Client: The target is a carboxypeptidase-like regulatory domain-containing protein from Nocardiopsaceae.

Target sequence: MTAITGTVYDSSGQPVEGVNIQWSSNEDPPVSSHERGSRTIDDGSYRLVLHRGSWDVHGTKDGTGTEVETVVLGADDAVVDLHFP

Starting minibinder: MSVEDIFWYYYDKYKGMPSARRIFKRIYFKYADLMEEGEREARKALIEFLEELLEEAKNNGNKEEQKVLEEFIRRLRA

A model of the two together, with the target as the first chain:
């Protein structure tokens, strides 16, 4: 189990609270995951703990989404920042 | 109510109170670390962590944190 942490930023570079974090395995066969929600807190940060493997991650809020970031989780925690266009 | 539902309920309830918000990042990180646990185990582990934070709040004399933590623990035990 390894964590993805990061901050979600708006188009002006400011941290955004309340962003729902979305993730999916991009492996074949897919790596399983929990279904508990993660969303950014008041400093714009999030934490998401997943099995090792390759994951696509993005955030959504108010009908808009960040670009999708691909991360390979190994033994060490990863930092993945997300940006609204 | 699940651990997820209870955590976000209390986060949303108290996010406008600065003293309580300081502890919620720590609680959020603990909640995230429990995401793969079963509901019963996650609830037990979260209660144990909140009890540690409650002892810290008592030792520091932080009455607002004590109140929030006691309410949160009570709901998780219900």
């Amino acid at each position: 189990m390894t964590a993805i942490t990061g901050t979600v930023y708006d188009s002006s570079g400011q941290p955004v609270e309340g962003v729902n974090i979305q993730w999916s395995s991009n492996e074949d066969p897919p790596v399983s995951s929990h279904e508990r929600g993660s969303r950014t807190i008041d400093d714009g940060s999030y934490r998401l703990v997943l099995h090792r493997g390759s994951w696509d991650v993005h955030g959504t809020k108010d009908g808009t989404g960040t670009e999708v970031e691909t991360v390979v989780l190994g033994a060490d925690d990863a930092v993945v920042d997300l940006h609204f266009p | 109510m699940s651990v997820e539902d209870i955590f976000w309920y209390y986060y949303d309830k108290y996010k406008g109170m600065p003293s309580a918000r300081r502890i919620f990042k720590r609680i959020y990180f603990k909640y995230a670390d429990l995401m793969e646990e079963g509901e019963r185990e996650a609830r037990k582990a979260l209660i144990e962590f909140l009890e540690e934070l409650l002892e810290e709040a008592k030792n520091n004399g932080n009455k607002e944190e004590q109140k929030v933590l006691e309410e949160f623990i009570r709901r998780l035990r219900a």

Consultant: All structures and binding outcomes here are computed, and none is measured.

Client: What happens with L34M and E39R in the binder?

Consultant: This mutant is a far poorer predicted binder. In the parent sequence, both residues hold the target's R36: L34 at the end of helix 2 through a backbone hydrogen bond, and E39 in helix 3 through a salt bridge. The mutant has no reliable bound arrangement. Arginine facing arginine plausibly repels, though the mutations are not separated.

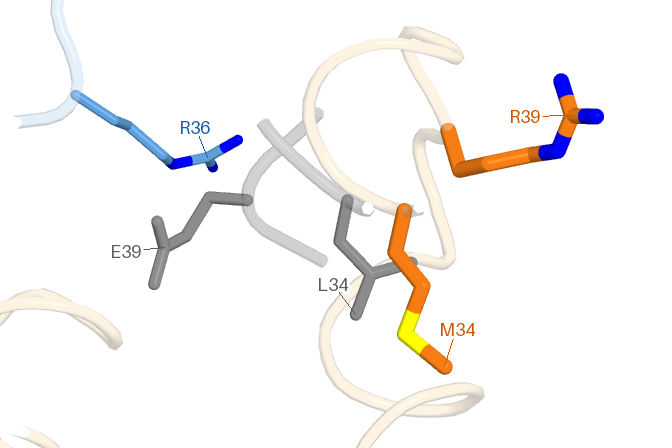
E39R and L34M overlaid on the parent's pose near target R36, with old side chains gray, new ones orange and target residues blue. In every panel, a dashed line is a polar contact in that particular model; the description keeps to bonds found in a majority of the models.

Client: And L50A, in helix 3?

Consultant: The score is about level. Neither side chain keeps a contact with the target. The binder's Y28 newly leans against the target's R47, without evident benefit, and L50 stays.

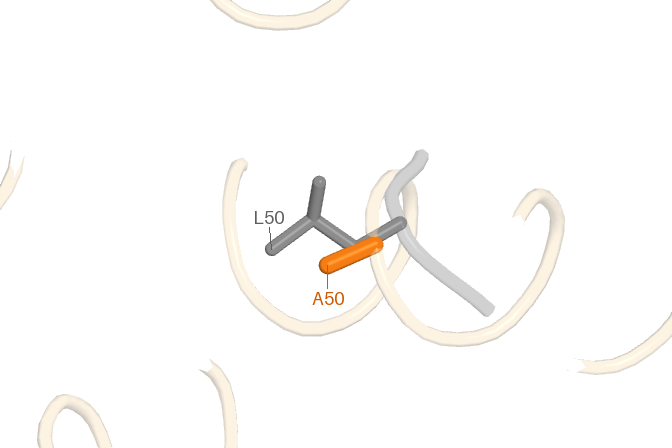
L50A, with no target residue near enough to draw.

Client: How does I23M fare, in helix 2?

Consultant: The modelled interaction gets stronger, and this becomes the parent sequence. Neither isoleucine nor methionine steadily touches the target. The binder's Y28 gains contact with the target's R47, but it also does so with L50A, so the contacts leave the improvement unexplained.

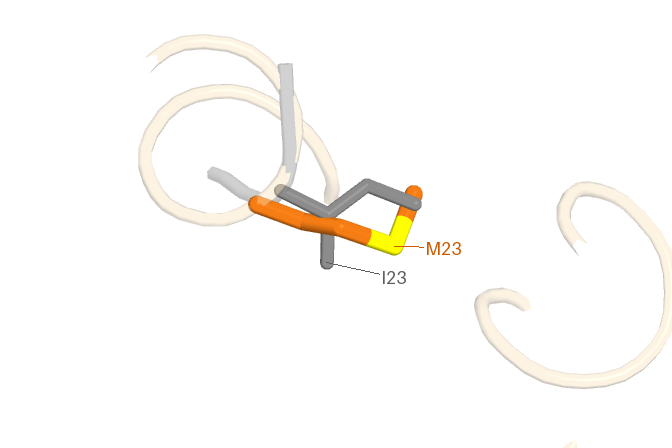
I23M, with no target residue in drawing range.

Client: What about E4Q with F29W?

Consultant: Predicted binding is essentially unchanged, so neither is kept. In helix 1, glutamine preserves glutamate's packing against the target's R36 and hydrogen bond to its G37 backbone. In helix 2, tryptophan still rests on the target's R47 and also reaches T5, while the binder's Y28 leaves R47.

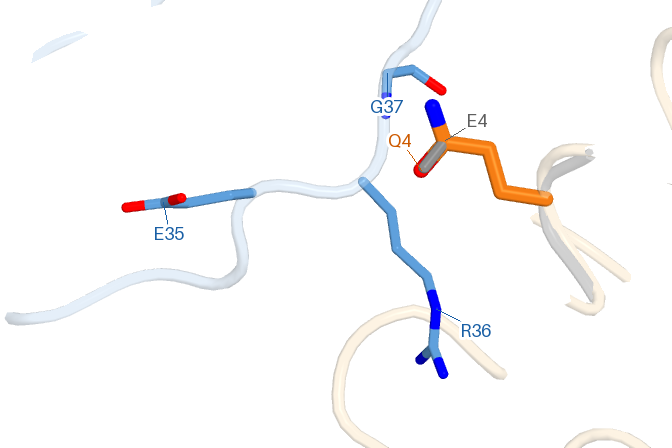
E4Q beside target E35, R36 and G37.

Client: And E64D, in helix 4?

Consultant: It is neither superior nor inferior by the score. The side chain shortens but keeps its charge, and has no lasting target contact in either form. E64 remains.

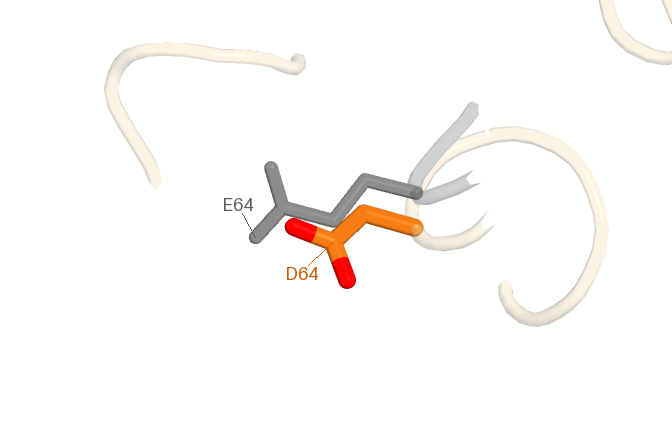
E64D, with no target residue close enough to show.

Client: What do W8P and E39D do together?

Consultant: The modelled interaction gets much weaker, and no dependable complex emerges. In the parent, W8 of helix 1 lies against the target's R39 and I41, while the binder's E39 pairs with the target's R36. Proline removes a broad aromatic surface and tends to break helices, and aspartate has less reach. Either could contribute.

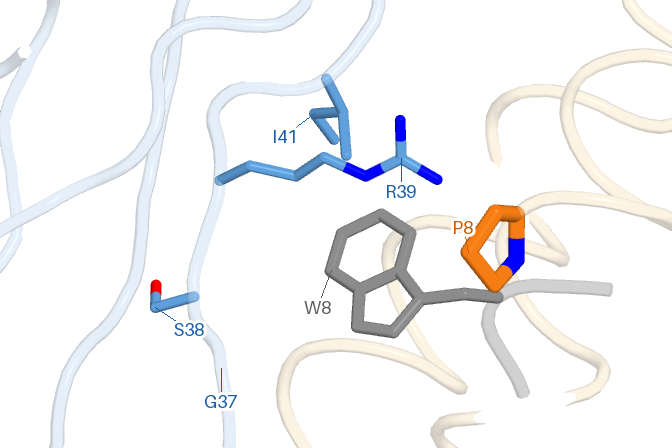
W8P overlaid on the parent's pose, near target G37, S38, R39 and I41.

Client: How about M35I, at the end of helix 2?

Consultant: It is inferior by the score. Methionine nestles against the target's H34, S38 and L48, with a backbone hydrogen bond to R36. Isoleucine touches H34, R36 and V49 instead and loses that bond. The binder's Y31 and E36 also lose hydrogen bonds, and its Y28 leaves the target's R47. A branched side chain probably fits here less well than flexible methionine.

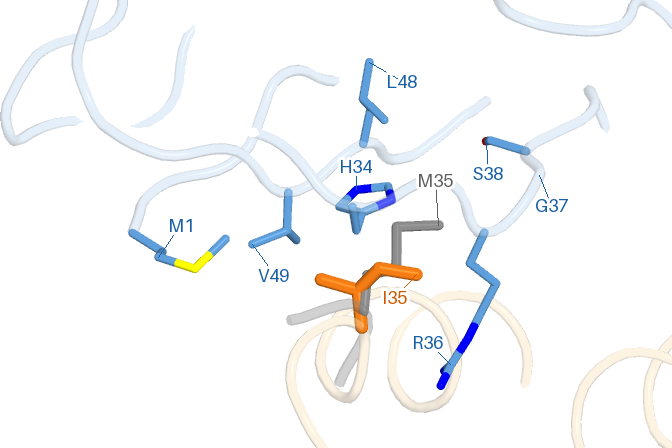
M35I among target M1, H34, R36, G37, S38, L48 and V49.

Client: And Y31L, also in helix 2?

Consultant: That makes a better predicted binder and the new parent sequence. Tyrosine hydrogen bonds to the target's G37 backbone, whereas leucine has no steady target contact. Around the target's R36, the binder's E4 gains a salt bridge and M35 gains packing. Meanwhile, the binder's E4 loses its bond to G37, L34 its bond to R36, and Y28 its contact with R47. Removing the ring may let R36 settle more favorably.

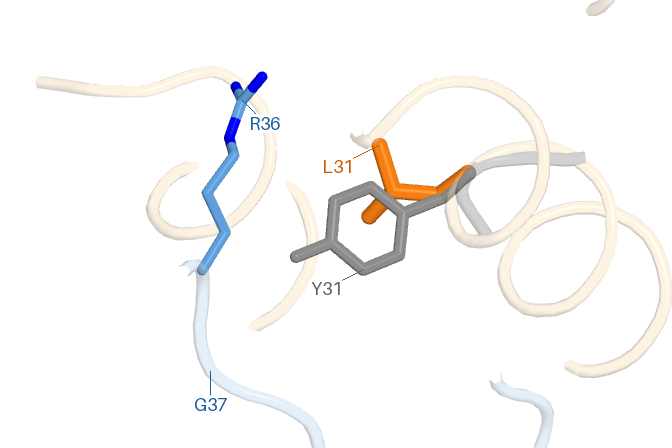
Y31L near target R36 and G37.

Client: What comes of M1Q with E36P?

Consultant: The pair is superior by the score, and both join the parent sequence. The binder's first residue stays free of the target either way. In the loop after helix 2, E36 touches the target's M1 and H34 and hydrogen bonds to the H34 backbone. Proline gives up that bond but adds the target's V49 to the packing. A rigid, nonpolar ring may suit this patch, although this mutant cannot apportion credit.

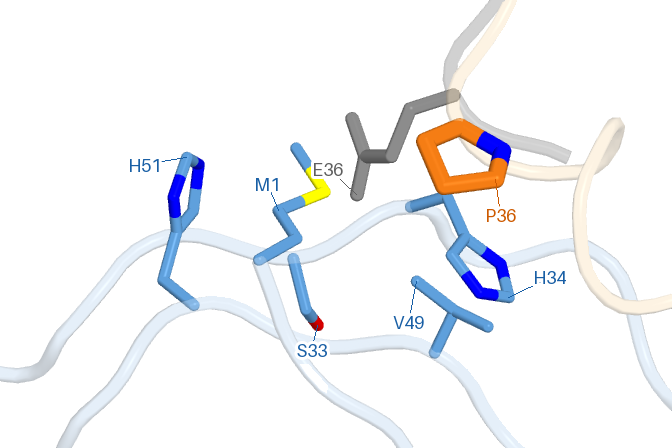
E36P beside target M1, S33, H34, V49 and H51.

Client: And Y11M with G38Y?

Consultant: The modelled interaction weakens. Y11, in helix 1, rests on the target's I41 and hydrogen bonds to its E17 and D42 backbone. Methionine keeps only the I41 contact, and the binder's D12 loses its salt bridge to the target's R39. Binder loop position 38 only grazes the target's R36 as either residue, though replacing glycine might strain the loop. The cause could lie with either mutation.

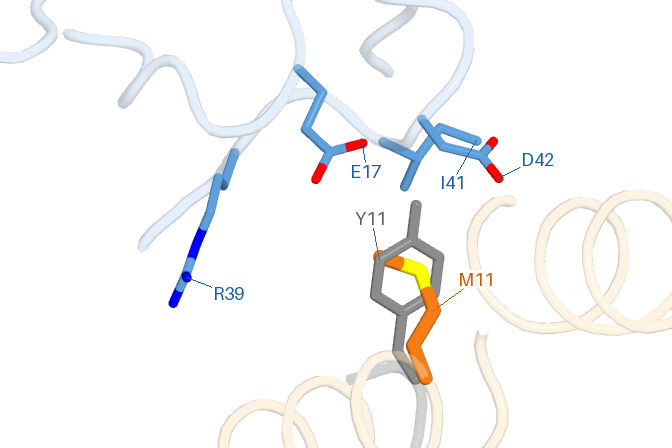
Y11M near target E17, R39, I41 and D42.

Client: What about P36E with L50A?

Consultant: This is a poorer predicted binder. Glutamate recovers the hydrogen bond to the target's H34 backbone but loses proline's contact with the target's V49. Binder position 50 still makes no steady contact. Since L50A alone was neutral in an earlier parent, losing proline is the likelier cause.

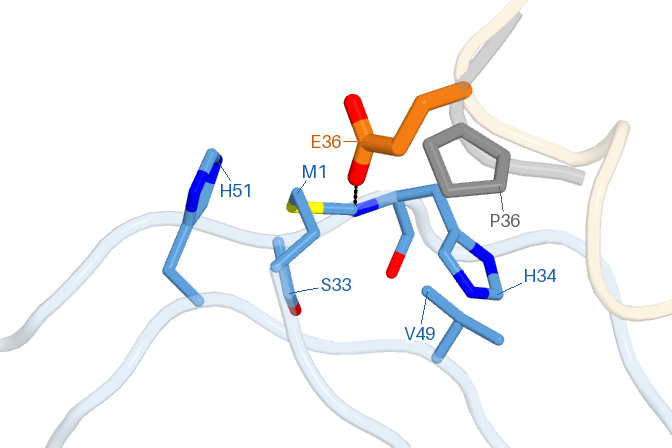
P36E beside target M1, S33, H34, V49 and H51.

Client: How does Y11N do?

Consultant: The modelled interaction stays about as strong. Yet asparagine keeps none of tyrosine's contacts, and the binder's E4, D12 and R21 lose interactions with the target's R36, R39 and D42, respectively. The contacts do not explain this tolerance. The parent keeps Y11.

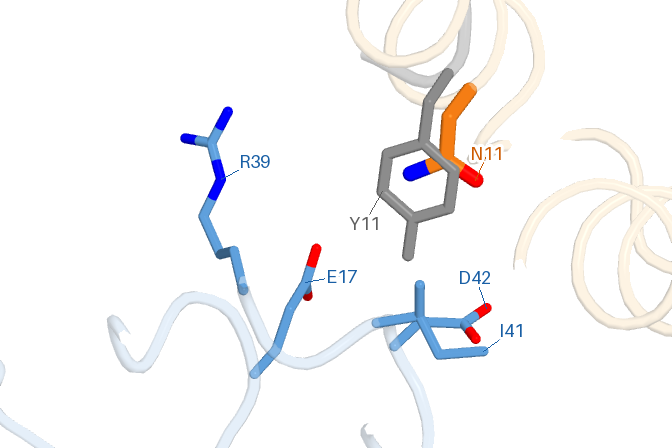
Y11N near target E17, R39, I41 and D42.

Client: And K25E, in helix 2?

Consultant: It is far inferior by the score. Lysine lies along the target's I41 and forms a salt bridge with its D43. Glutamate still touches I41 but puts a negative charge beside D43, and that repulsion probably drives the loss. The binder's D5 and F29 gain contacts, while its P36, E37 and E39 lose theirs with the target's H34 or R36, suggesting a wider shift.

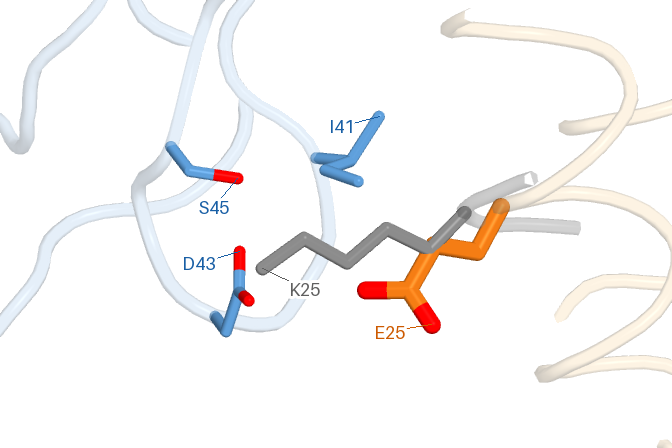
K25E beside target I41, D43 and S45.

Client: What happens with E4L and D33H?

Consultant: The result is a poorer predicted binder. Leucine still touches the target's R36 but cannot form glutamate's salt bridge. In helix 2, histidine trades aspartate's salt bridge with the target's R47 for a hydrogen bond and contact with V49. Other contacts rearrange, with the binder's M35 and P36 leaving the target's H34. Removing acids from beside arginines plausibly hurts, but each mutation's share is unknown.

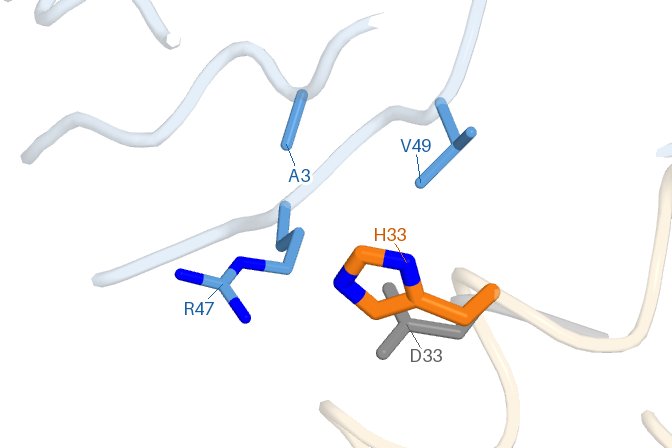
D33H near target A3, R47 and V49.

Client: And E39D with E70K?

Consultant: The modelled interaction gets weaker. Aspartate loses the salt bridge to the target's R36, presumably because it is too short, and the binder's E37 loses its backbone bond to that arginine. Position 70, in helix 4, has no steady target contact either way. That points toward E39D without ruling out the charge reversal.

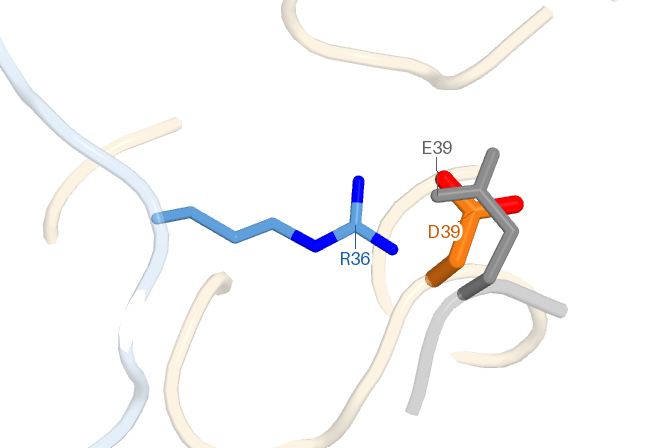
E39D near target R36.

Client: How does F29R compare?

Consultant: It is a comparable predicted binder and is not kept. Arginine lies against the target's R47 as phenylalanine does, despite the like charges. Arginines can stack, and the binder's nearby D33 may soften the repulsion.

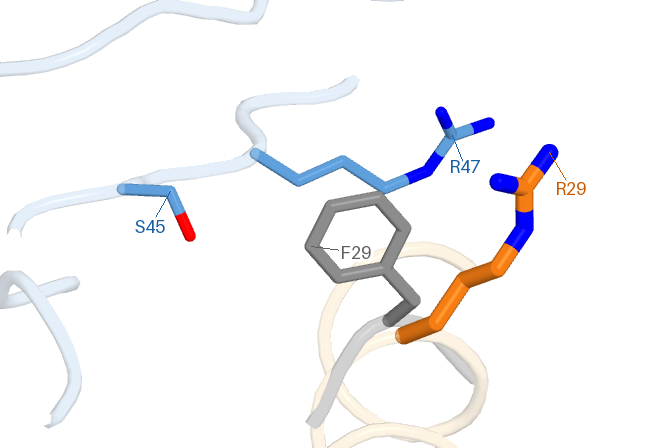
F29R beside target S45 and R47.

Client: What about Y11W with A32W?

Consultant: The modelled interaction becomes far weaker. W11 still hydrogen bonds to the target's E17 and touches I41 and D42, but loses the D42 backbone bond. In helix 2, A32 sits against the target's R47, whereas tryptophan reaches G37 and S38 instead. The binder's K25 and F29 gain contacts, but its K15 loses a salt bridge to the target's E17 and its M35 leaves H34. The added bulk may displace the binder, though neither tryptophan is tested alone.

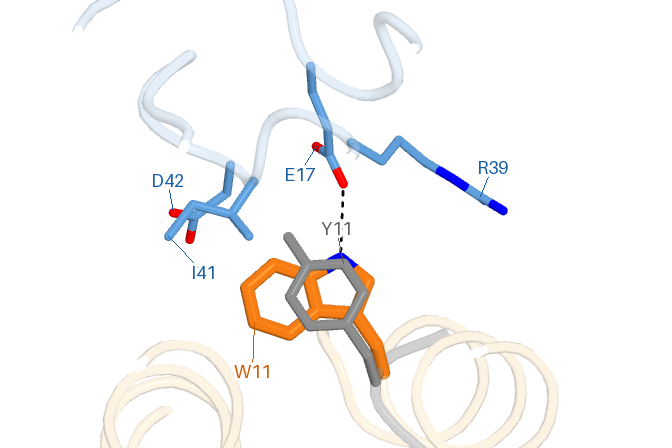
Y11W near target E17, R39, I41 and D42.

Client: And E37L, in the loop after helix 2?

Consultant: The score hardly moves, and E37 stays. This position hydrogen bonds to the target's R36 through its own backbone, which leucine does equally, so the side chain seems to matter little.

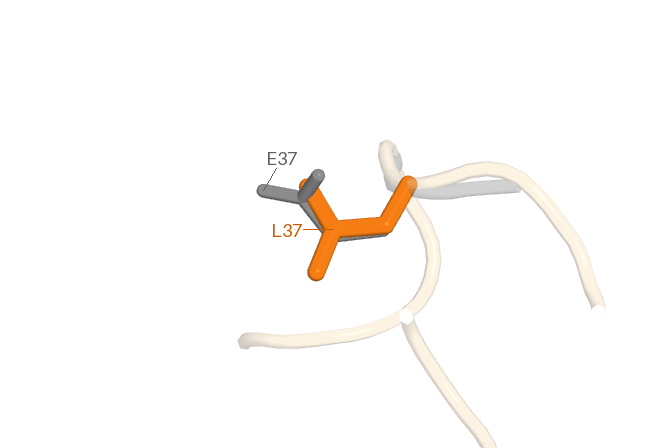
E37L, with no target residue near enough to draw.

Client: What does Y11A do?

Consultant: It is inferior by the score. Alanine loses tyrosine's contacts with the target's E17, I41 and D42. The binder's E4 also stops packing against the target's R36, and its D12 loses the bridge to R39. Y11N sheds these same contacts without penalty, so they cannot alone explain the drop.

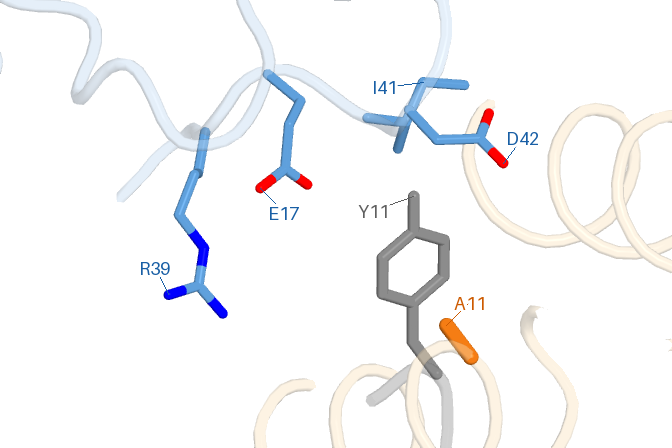
Y11A near target E17, R39, I41 and D42.

Client: Which design comes out best overall?

Consultant: The one carrying M1Q, I23M, Y31L and E36P. It is a far better predicted binder than the start, with a confidently modelled interface.

Final sequence: QSVEDIFWYYYDKYKGMPSARRMFKRIYFKLADLMPEGEREARKALIEFLEELLEEAKNNGNKEEQKVLEEFIRRLRA

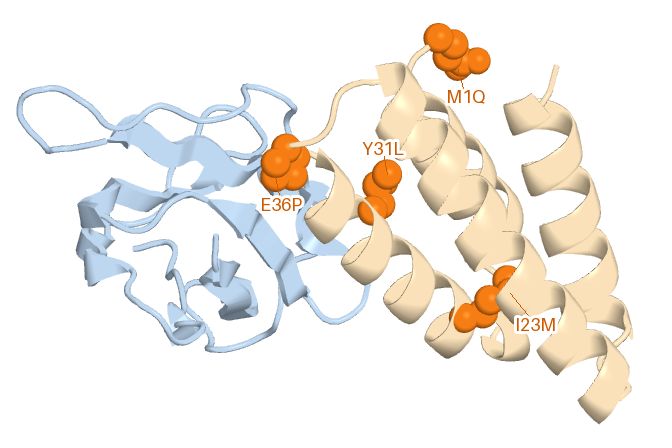
The final complex, with the target pale blue, the binder pale orange and side chains differing from the start as orange spheres.

Client: What does this target want from a binder?

Consultant: The predictions favor complementary charges around a packed center. The clearest case is a positive side chain at binder position 25, facing the target's D43. Mostly paired mutations also support acids at binder positions 4 and 39 for the target's R36, and at 33 for its R47, although glutamine at 4 was tolerated in an earlier parent. The binder's D12, K15 and R21 pair with the target's R39, E17 and D42, but are not themselves varied.

At the center, the binder's aromatic W8, Y11 and Y28 cover the target's I41, with Y28 also hydrogen bonding to the target's S38 and R39 backbone. Near the target's H34, the predictions favor flexible methionine at binder position 35 and probably proline at 36. They also prefer leucine to tyrosine at 31 and, for unclear reasons, methionine at 23. Binder positions 29 and 37 are permissive, and 11 accepts asparagine.

They disfavor glutamate at binder position 25, isoleucine at 35 and alanine at 11. On the less certain evidence of pairs, they also argue against proline at 8, bulk at 32, and a shorter or positive side chain at 39.